A helical minibinder against a Bacteroidota nucleotidyl transferase domain

The binder covers a helix, a short strand and neighboring loops on its target, a polymerase nucleotidyl transferase domain-containing protein from Bacteroidota. All structures and binding outcomes here are predicted, and none is measured.

Target sequence: MIVADETPAFKVIKESIIELLPESSIILFGSMARHDHSDDSDYDLMIITKDFHDNKQIRLFKSLIRKKLAHNHIPADIIIQSKEEVELKKKITGHIVRQAIMEGIPLTSGDENSFKQLQS

Starting binder, 94 residues: EEEEEEEEEEEELERLYLLEQLLDEADDEFWEYLARIKDEEKLDEAIEKYDAAIEELLEEAENMNPEEIEKYFEKFIEDALEEVLEIIKESKKQ

Predicted structure:
């Protein structure tokens, strides 16, 4: 119930991201996490990486992931943040990272304890 | 001198924020179209054209102030979307 049920789309999302960023955590947030989405809704995804990446690397990762998801007809909005960036930005009222932490659910079942620590 | 340095930092931060915002908005619109293309060869072509267009925009934007970026970005993305739409149109002829 707290962890999203495995769907074909969630499987594709996890595989596409882990192939490129194998130590990352994947958080679903927005309308899909709240279960108030429509058929036209995009997936809102936050990818939490172990290490910091500069803007050029982030854009490359986003582009590659979006390409894989588009080939599977999964429209997605993606933000990529290092764990350190999440720790800082989650304290900022109104910041999208804080929203993702507060309302999000982890797509990887092994990350539940790590995600709960971010929420504290 | 101190005031000029602080002003330059503020303009650079504004510039980076504007670019990130504009790219996020364009990506949201563009990938919505892309995710609905069923022809894999046409999808690959559209993605490649969009990626190349964005890469070129970013290289040219390095020398632009925020006002120049906003005007240039709108026109450049409009042109890139037109190319994507032509790819979609050609895929329907078959």
């Amino acid at each position: 119930m707290i962890v999203a049920d495995e769907t074909p789309a969630f499987k594709v999302i996890k595989e596409s991201i882990i192939e490129l960023l194998p130590e990352s955590s994947i958080i679903l947030f927005g309308s899909m996490a709240r279960h108030d989405h429509s058929d036209d809704s995009d997936y809102d995804l936050m990818i939490i990486t172990k290490d910091f990446h500069d803007n050029k690397q982030i854009r490359l990762f986003k582009s590659l992931i979006r390409k894989k998801l588009a080939h599977n007809h999964i429209p997605a909005d993606i933000i990529i943040q290092s764990k350190e960036e999440v720790e800082l930005k989650k304290k900022i009222t109104g910041h999208i990272v804080r929203q993702a932490i507060m309302e999000g659910i982890p797509l990887t079942s092994g990350d539940e304890n790590s995600f709960k620590q971010l929420q504290s | 001198e101190e005031e000029e340095e602080e002003e330059e930092e503020e303009e650079e931060l504004e510039r980076l924020y504007l670019l990130e915002q504009l790219l996020d908005e364009a990506d949201d619109e563009f990938w919505e179209y892309l995710a609905r293309i069923k022809d894999e060869e046409k999808l690959d072509e559209a993605i490649e054209k969009y990626d190349a267009a964005i890469e070129e925009l970013l290289e040219e934007a390095e020398n632009m102030n925020p006002e120049e970026i906003e005007k240039y970005f709108e026109k450049f993305i409009e042109d890139a979307l037109e190319e994507v739409l032509e790819i979609i149109k050609e895929s329907k002829k078959q």

Each trial makes substitutions in the current lead, the best binder so far, and is judged against it. The starting design is the first lead and has no reliably predicted placement on the target.

1. L23F enlarges a leucine in the binder's first helix, and L43A trims one in the second; neither has assignable contacts. The pair is computed to be unfavorable and is dropped. The variant also lacks a dependable placement, so contacts offer no explanation.

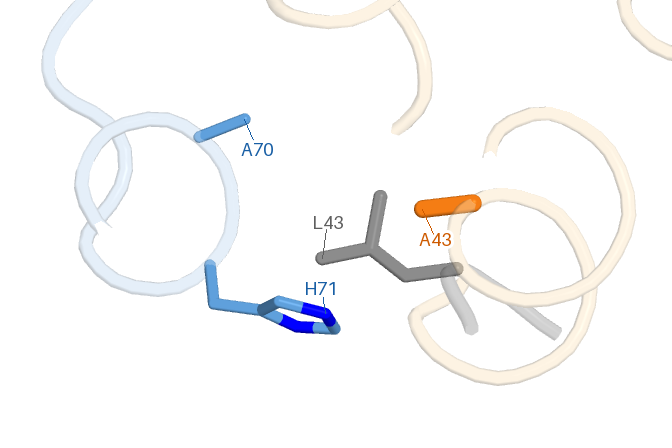
L43A near target Ala70 and His71, with the old side chain gray, the new one orange and target residues blue. Throughout, dashed lines are the polar contacts of just the one model drawn; the text goes by what most predictions agree on, which may be fewer bonds.

2. L58D puts a charge in place of a second-helix leucine, likewise without assignable contacts. It is predicted to improve binding and becomes the current lead. The binder now has a defined placement, although Asp58 makes no persistent target contact. Added negative charge may suit the target's basic helix.

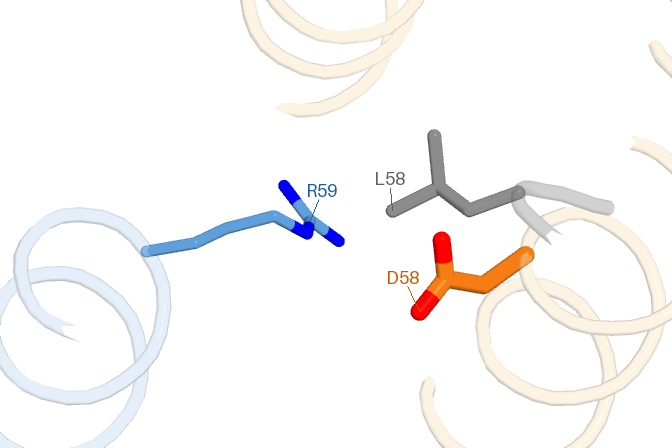
L58D near target Arg59.

3. E20Q, D44N and I47K come together. Glu20 hydrogen-bonds to target Asn55, Asp44 grazes target His71, and Ile47 rests against target Lys67 and His71. The set is predicted to impair binding severely and is discarded. The placement becomes uncertain. Repulsion between Lys47 and target Lys67 is plausible, but no substitution is isolated.

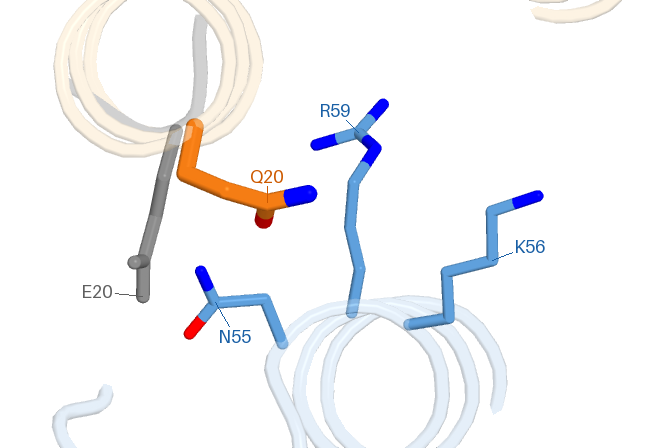
E20Q overlaid on the lead's pose, with target Asn55, Lys56 and Arg59.

4. W31Y changes a first-helix tryptophan lying against target Arg66, Lys67 and Ala70, while L43F enlarges a leucine touching target Ala70 and His71. Computed to be favorable, both are kept. Tyr31 stays against Arg66 and Lys67 and hydrogen-bonds to target Ser63, leaving Ala70 to binder Leu34. Phe43 retains the leucine's partners, while binder Glu32 and Arg36 lose some loop contacts. The new hydroxyl or the broader ring at 43 could account for the gain.

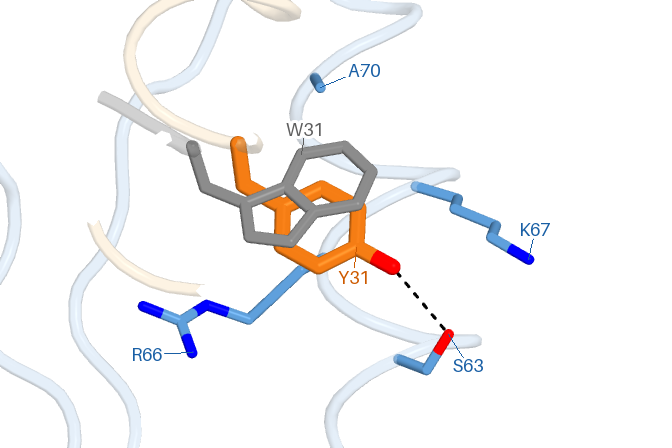
W31Y with target Ser63, Arg66, Lys67 and Ala70.

5. E20Q alone neutralizes the first-helix glutamate that touches and hydrogen-bonds to target Asn55. Binding is predicted to improve, and the substitution is carried forward. Gln20 keeps the hydrogen bond, which needs no charge, but loses the packing, so contacts do not explain the gain. It probably did not cause trial 3's result on its own.

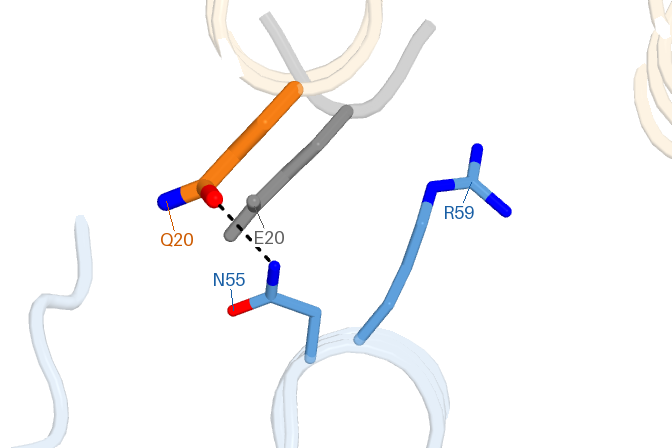
E20Q with target Asn55 and Arg59.

6. E5A removes a charge early in the first helix, where Glu5 has no lasting target contact. Predicted binding is essentially unchanged, and the current lead stands. Ala5 also stays clear of the interface, which likely explains the indifference.

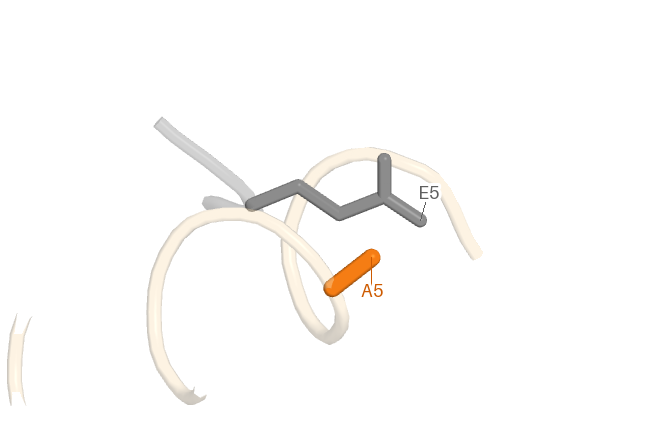
E5A, with no target residue close enough to draw.

7. D44N and D51E alter the second helix, where Asp44 now has no regular partner and Asp51 forms a salt bridge with target Lys67. The pair is computed to be favorable and joins the current lead. Asn44 remains unengaged, and Glu51 preserves the bridge. Its longer side chain may reach the lysine more comfortably, though the credit cannot be divided.

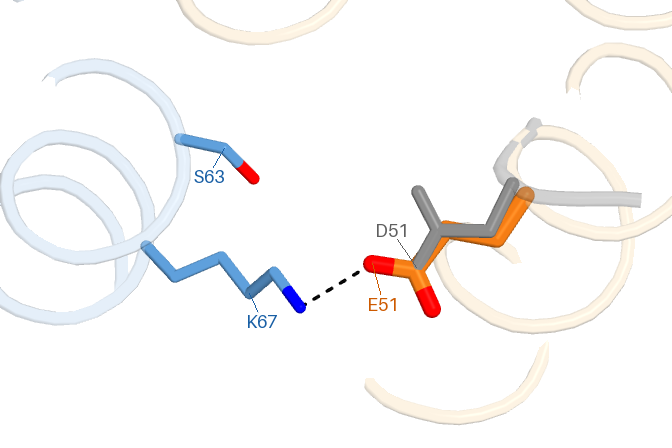
D51E with target Ser63 and Lys67.

8. E32K reverses a first-helix charge close to the like-charged target Asp42. It comes with I54V, at a residue brushing target Arg59, and I77L, off the interface in the third helix. Together they are predicted to impair binding and are set aside. Lys32 forms salt bridges with target Asp42 and Asp77, and binder Asp24 with target Lys62 and Arg66; Val54 and Leu77 add nothing. However, binder Tyr31 and Glu40 lose their hydrogen bonds to target Ser63 and His71. Those losses, or disturbed packing within the binder, may outweigh the gains.

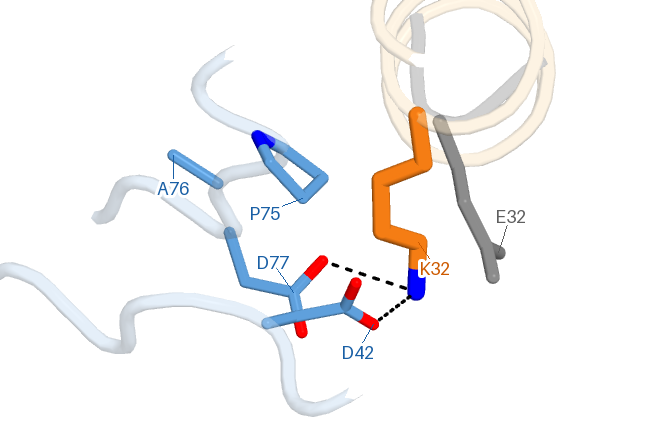
E32K with target Asp42, Pro75, Ala76 and Asp77.

9. E40L and E51Q remove second-helix acids: Glu40 hydrogen-bonds to target His71, and Glu51 pairs with target Lys67. This variant is computed to be strongly unfavorable, so both glutamates stay. Leu40 only skims His71, Gln51 disengages, and binder Tyr31 loses its bond to target Ser63. Giving up polar anchors on a basic surface is the likely cost.

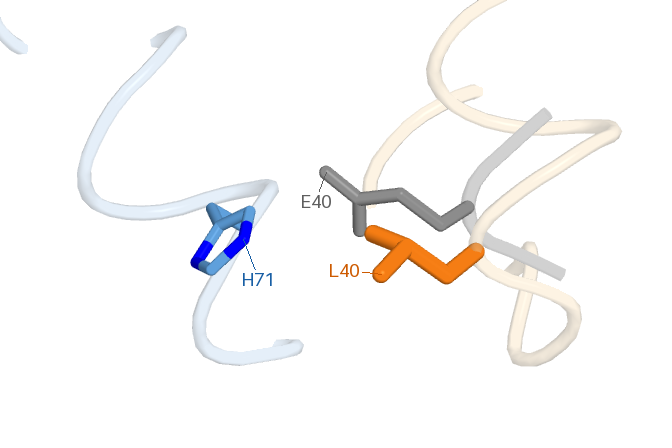
E40L with target His71.

10. D24E lengthens an acid lightly touching target Lys62, while D27S and E51L replace acids that form salt bridges with target Arg59 and Lys67, respectively. Binding is predicted to be heavily impaired, and none is retained. No trustworthy placement remains, plausibly because serine and leucine cannot pair with those positive charges.

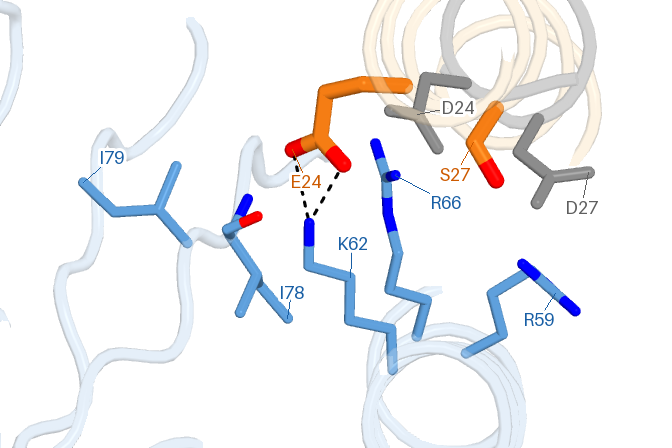
D27S and D24E near target Arg59, Lys62 and Arg66.

11. Q20V, L23R and Y31N all fall in the first helix. Gln20 hydrogen-bonds to target Asn55, Leu23 grazes target Arg59, and Tyr31 engages target Ser63, Arg66 and Lys67. The combination is computed to be highly unfavorable and is dropped. The binder's position is again unresolved. Valine has no hydrogen-bonding side chain, arginine may repel Arg59, and asparagine lacks the broad ring; any could contribute.

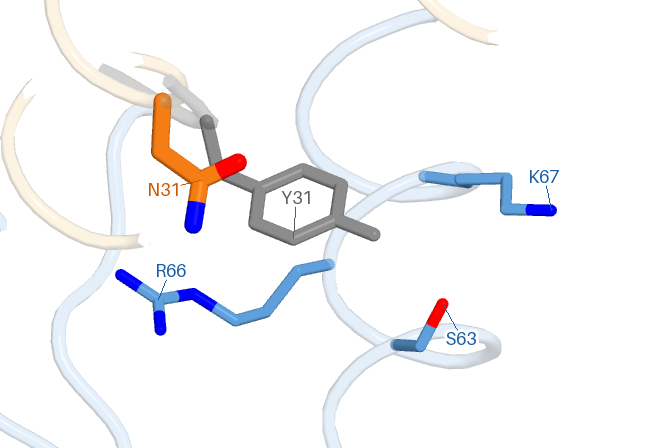
Y31N overlaid on the lead's pose, with target Ser63, Arg66 and Lys67.

12. D28G, E32K and I47A are combined. Asp28 pairs with target Arg66 but sits near the acidic target Asp77, Glu32 faces target Asp42, and Ile47 leans on target Lys67. The set is predicted to improve binding and becomes the current lead. Lys32 bridges Asp42 and Asp77, Gly28 scarcely meets Arg66, and Ala47 loses contact. The binder shifts: its Asp24 pairs with target Lys62 and Arg66, and its Asp27 replaces Tyr31 in bonding to target Ser63. Binder Glu40 releases target His71. Relief of like-charge repulsion probably helps, though trial 8 shows that Lys32 does not guarantee a gain.

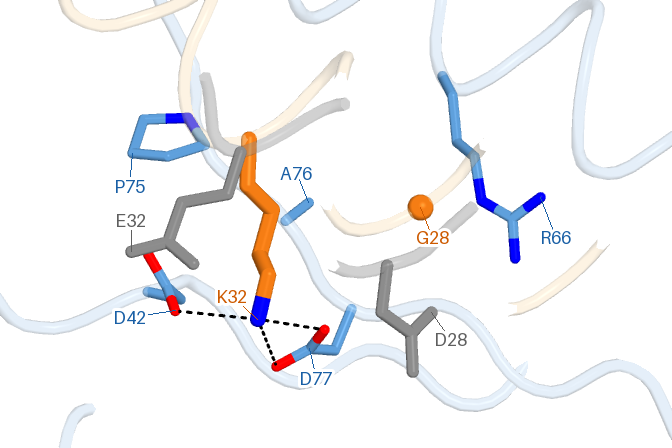
E32K and D28G with target Asp42, Arg66, Pro75, Ala76 and Asp77.

13. E29L replaces a first-helix glutamate that has no persistent target contact. It is computed to be unfavorable and is not kept. Leu29 makes no contact either, but binder Asp27 loses its salt bridge to target Arg66, and binder Phe43 leaves target His73. The effect appears indirect.

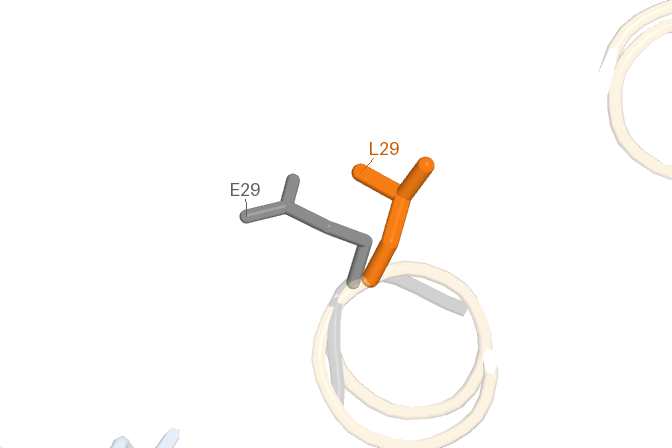
E29L, with no target residue within drawing range.

14. E29L returns with S91E in the third helix; neither original residue engages the target. The pair is computed to be roughly neutral, leaving the current lead in place. Both new residues stay off the interface, and binder Asp27 keeps its bridge this time. Glu91 may compensate by restoring net charge.

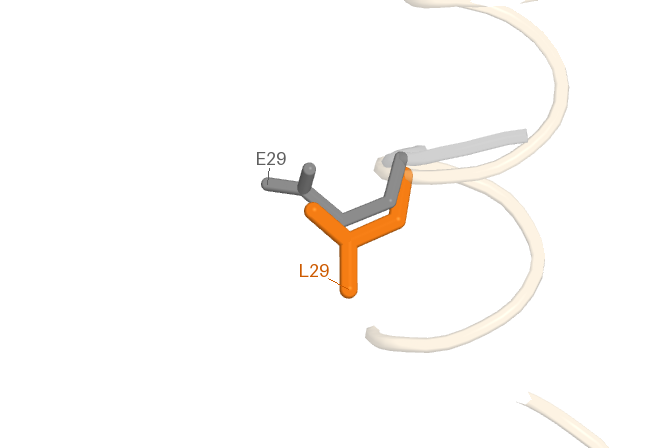
E29L, with no target residue near enough to show.

15. D27G removes the side chain that hydrogen-bonds to target Ser63 and pairs with target Arg66, while N65S changes a binder loop residue without target contacts. Predicted to impair binding, both are discarded. Gly27 only brushes Arg66, and Ser65 touches nothing on the target. The missing carboxylate is the likelier cause, although glycine may also loosen the helix.

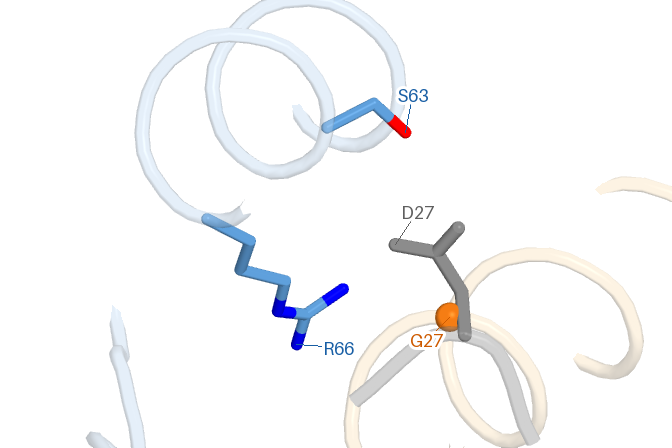
D27G with target Ser63 and Arg66.

16. E55K reverses the charge of a second-helix residue with no regular target partner. The substitution is computed to be unfavorable, so Glu55 remains. Lys55 finds no partner either, and binder Phe43 loses target His73. Extra positive charge may be unwelcome opposite the basic helix.

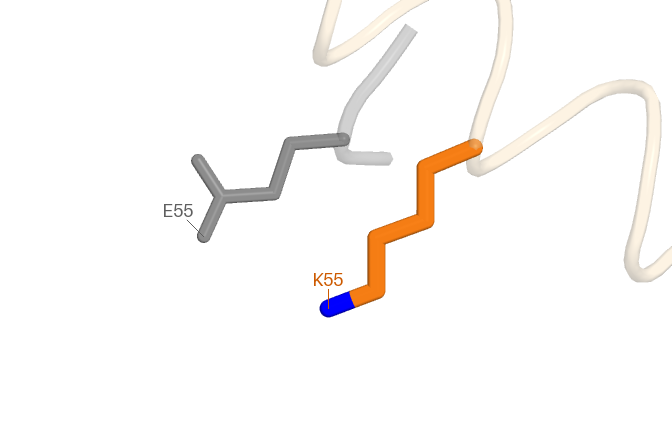
E55K, with no target residue close enough to draw.

17. L34H, I37L and F43R surround the end of the target helix. Leu34 grazes target Ala70, loop residue Ile37 skims target His73, and Phe43 lies against target Ala70, His71 and His73. The set is predicted to impair binding sharply and is dropped. His34 presses on Ala70, and Leu37 stays marginal. Arg43 hydrogen-bonds to His73 and the His71 backbone but leaves Ala70. These bonds probably cannot repay the loss of hydrophobic packing.

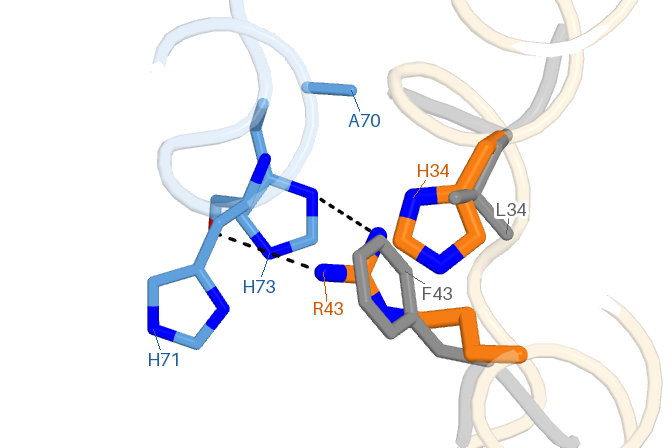
F43R and L34H with target Ala70, His71 and His73.

The best design overall comes from trial 12 and carries E20Q, D28G, W31Y, E32K, L43F, D44N, I47A, D51E and L58D. It has a confidently modelled interface and is predicted to bind far better than the start.

Final binder: EEEEEEEEEEEELERLYLLQQLLDEADGEFYKYLARIKDEEKFNEAAEKYEAAIEELDEEAENMNPEEIEKYFEKFIEDALEEVLEIIKESKKQ

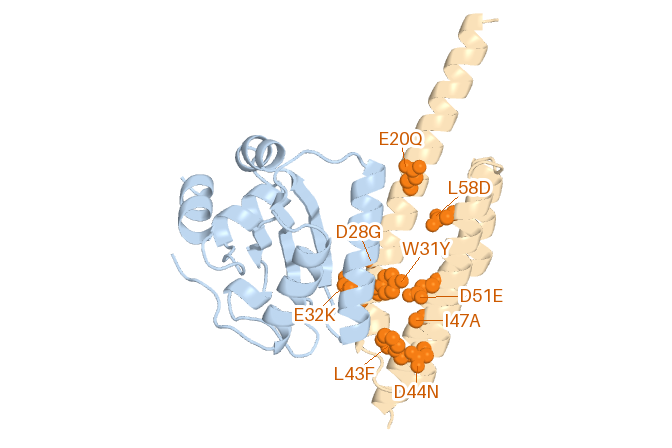
The final complex, with the target pale blue, the binder pale orange and side chains that differ from the start as orange spheres.

The predictions favor a binder that matches each part of this surface. Along the target's basic helix, that means acids: binder Asp24 for Lys62 and Arg66, Asp27 for Ser63 and Arg66, and an acid at 51 for Lys67. Opposite the target's acidic patch, it means bases: binder Lys32 for Asp42 and Asp77, and Arg36 for Asp42 and the backbone of Asp40 and Ser41. Between them, aromatic Tyr31 and Phe43 cover the region around target Ala70, while the small binder Ala35, never varied, fits against target Ile74 and Pro75 and bonds to His73 through its backbone.

The predictions argue against removing the acids at binder positions 27 and 51, replacing the rings at 31 and 43 with nonaromatic polar side chains, or adding positive charge opposite the basic helix. Most of this evidence comes from combined substitutions, so it supports the overall pattern more firmly than any single choice.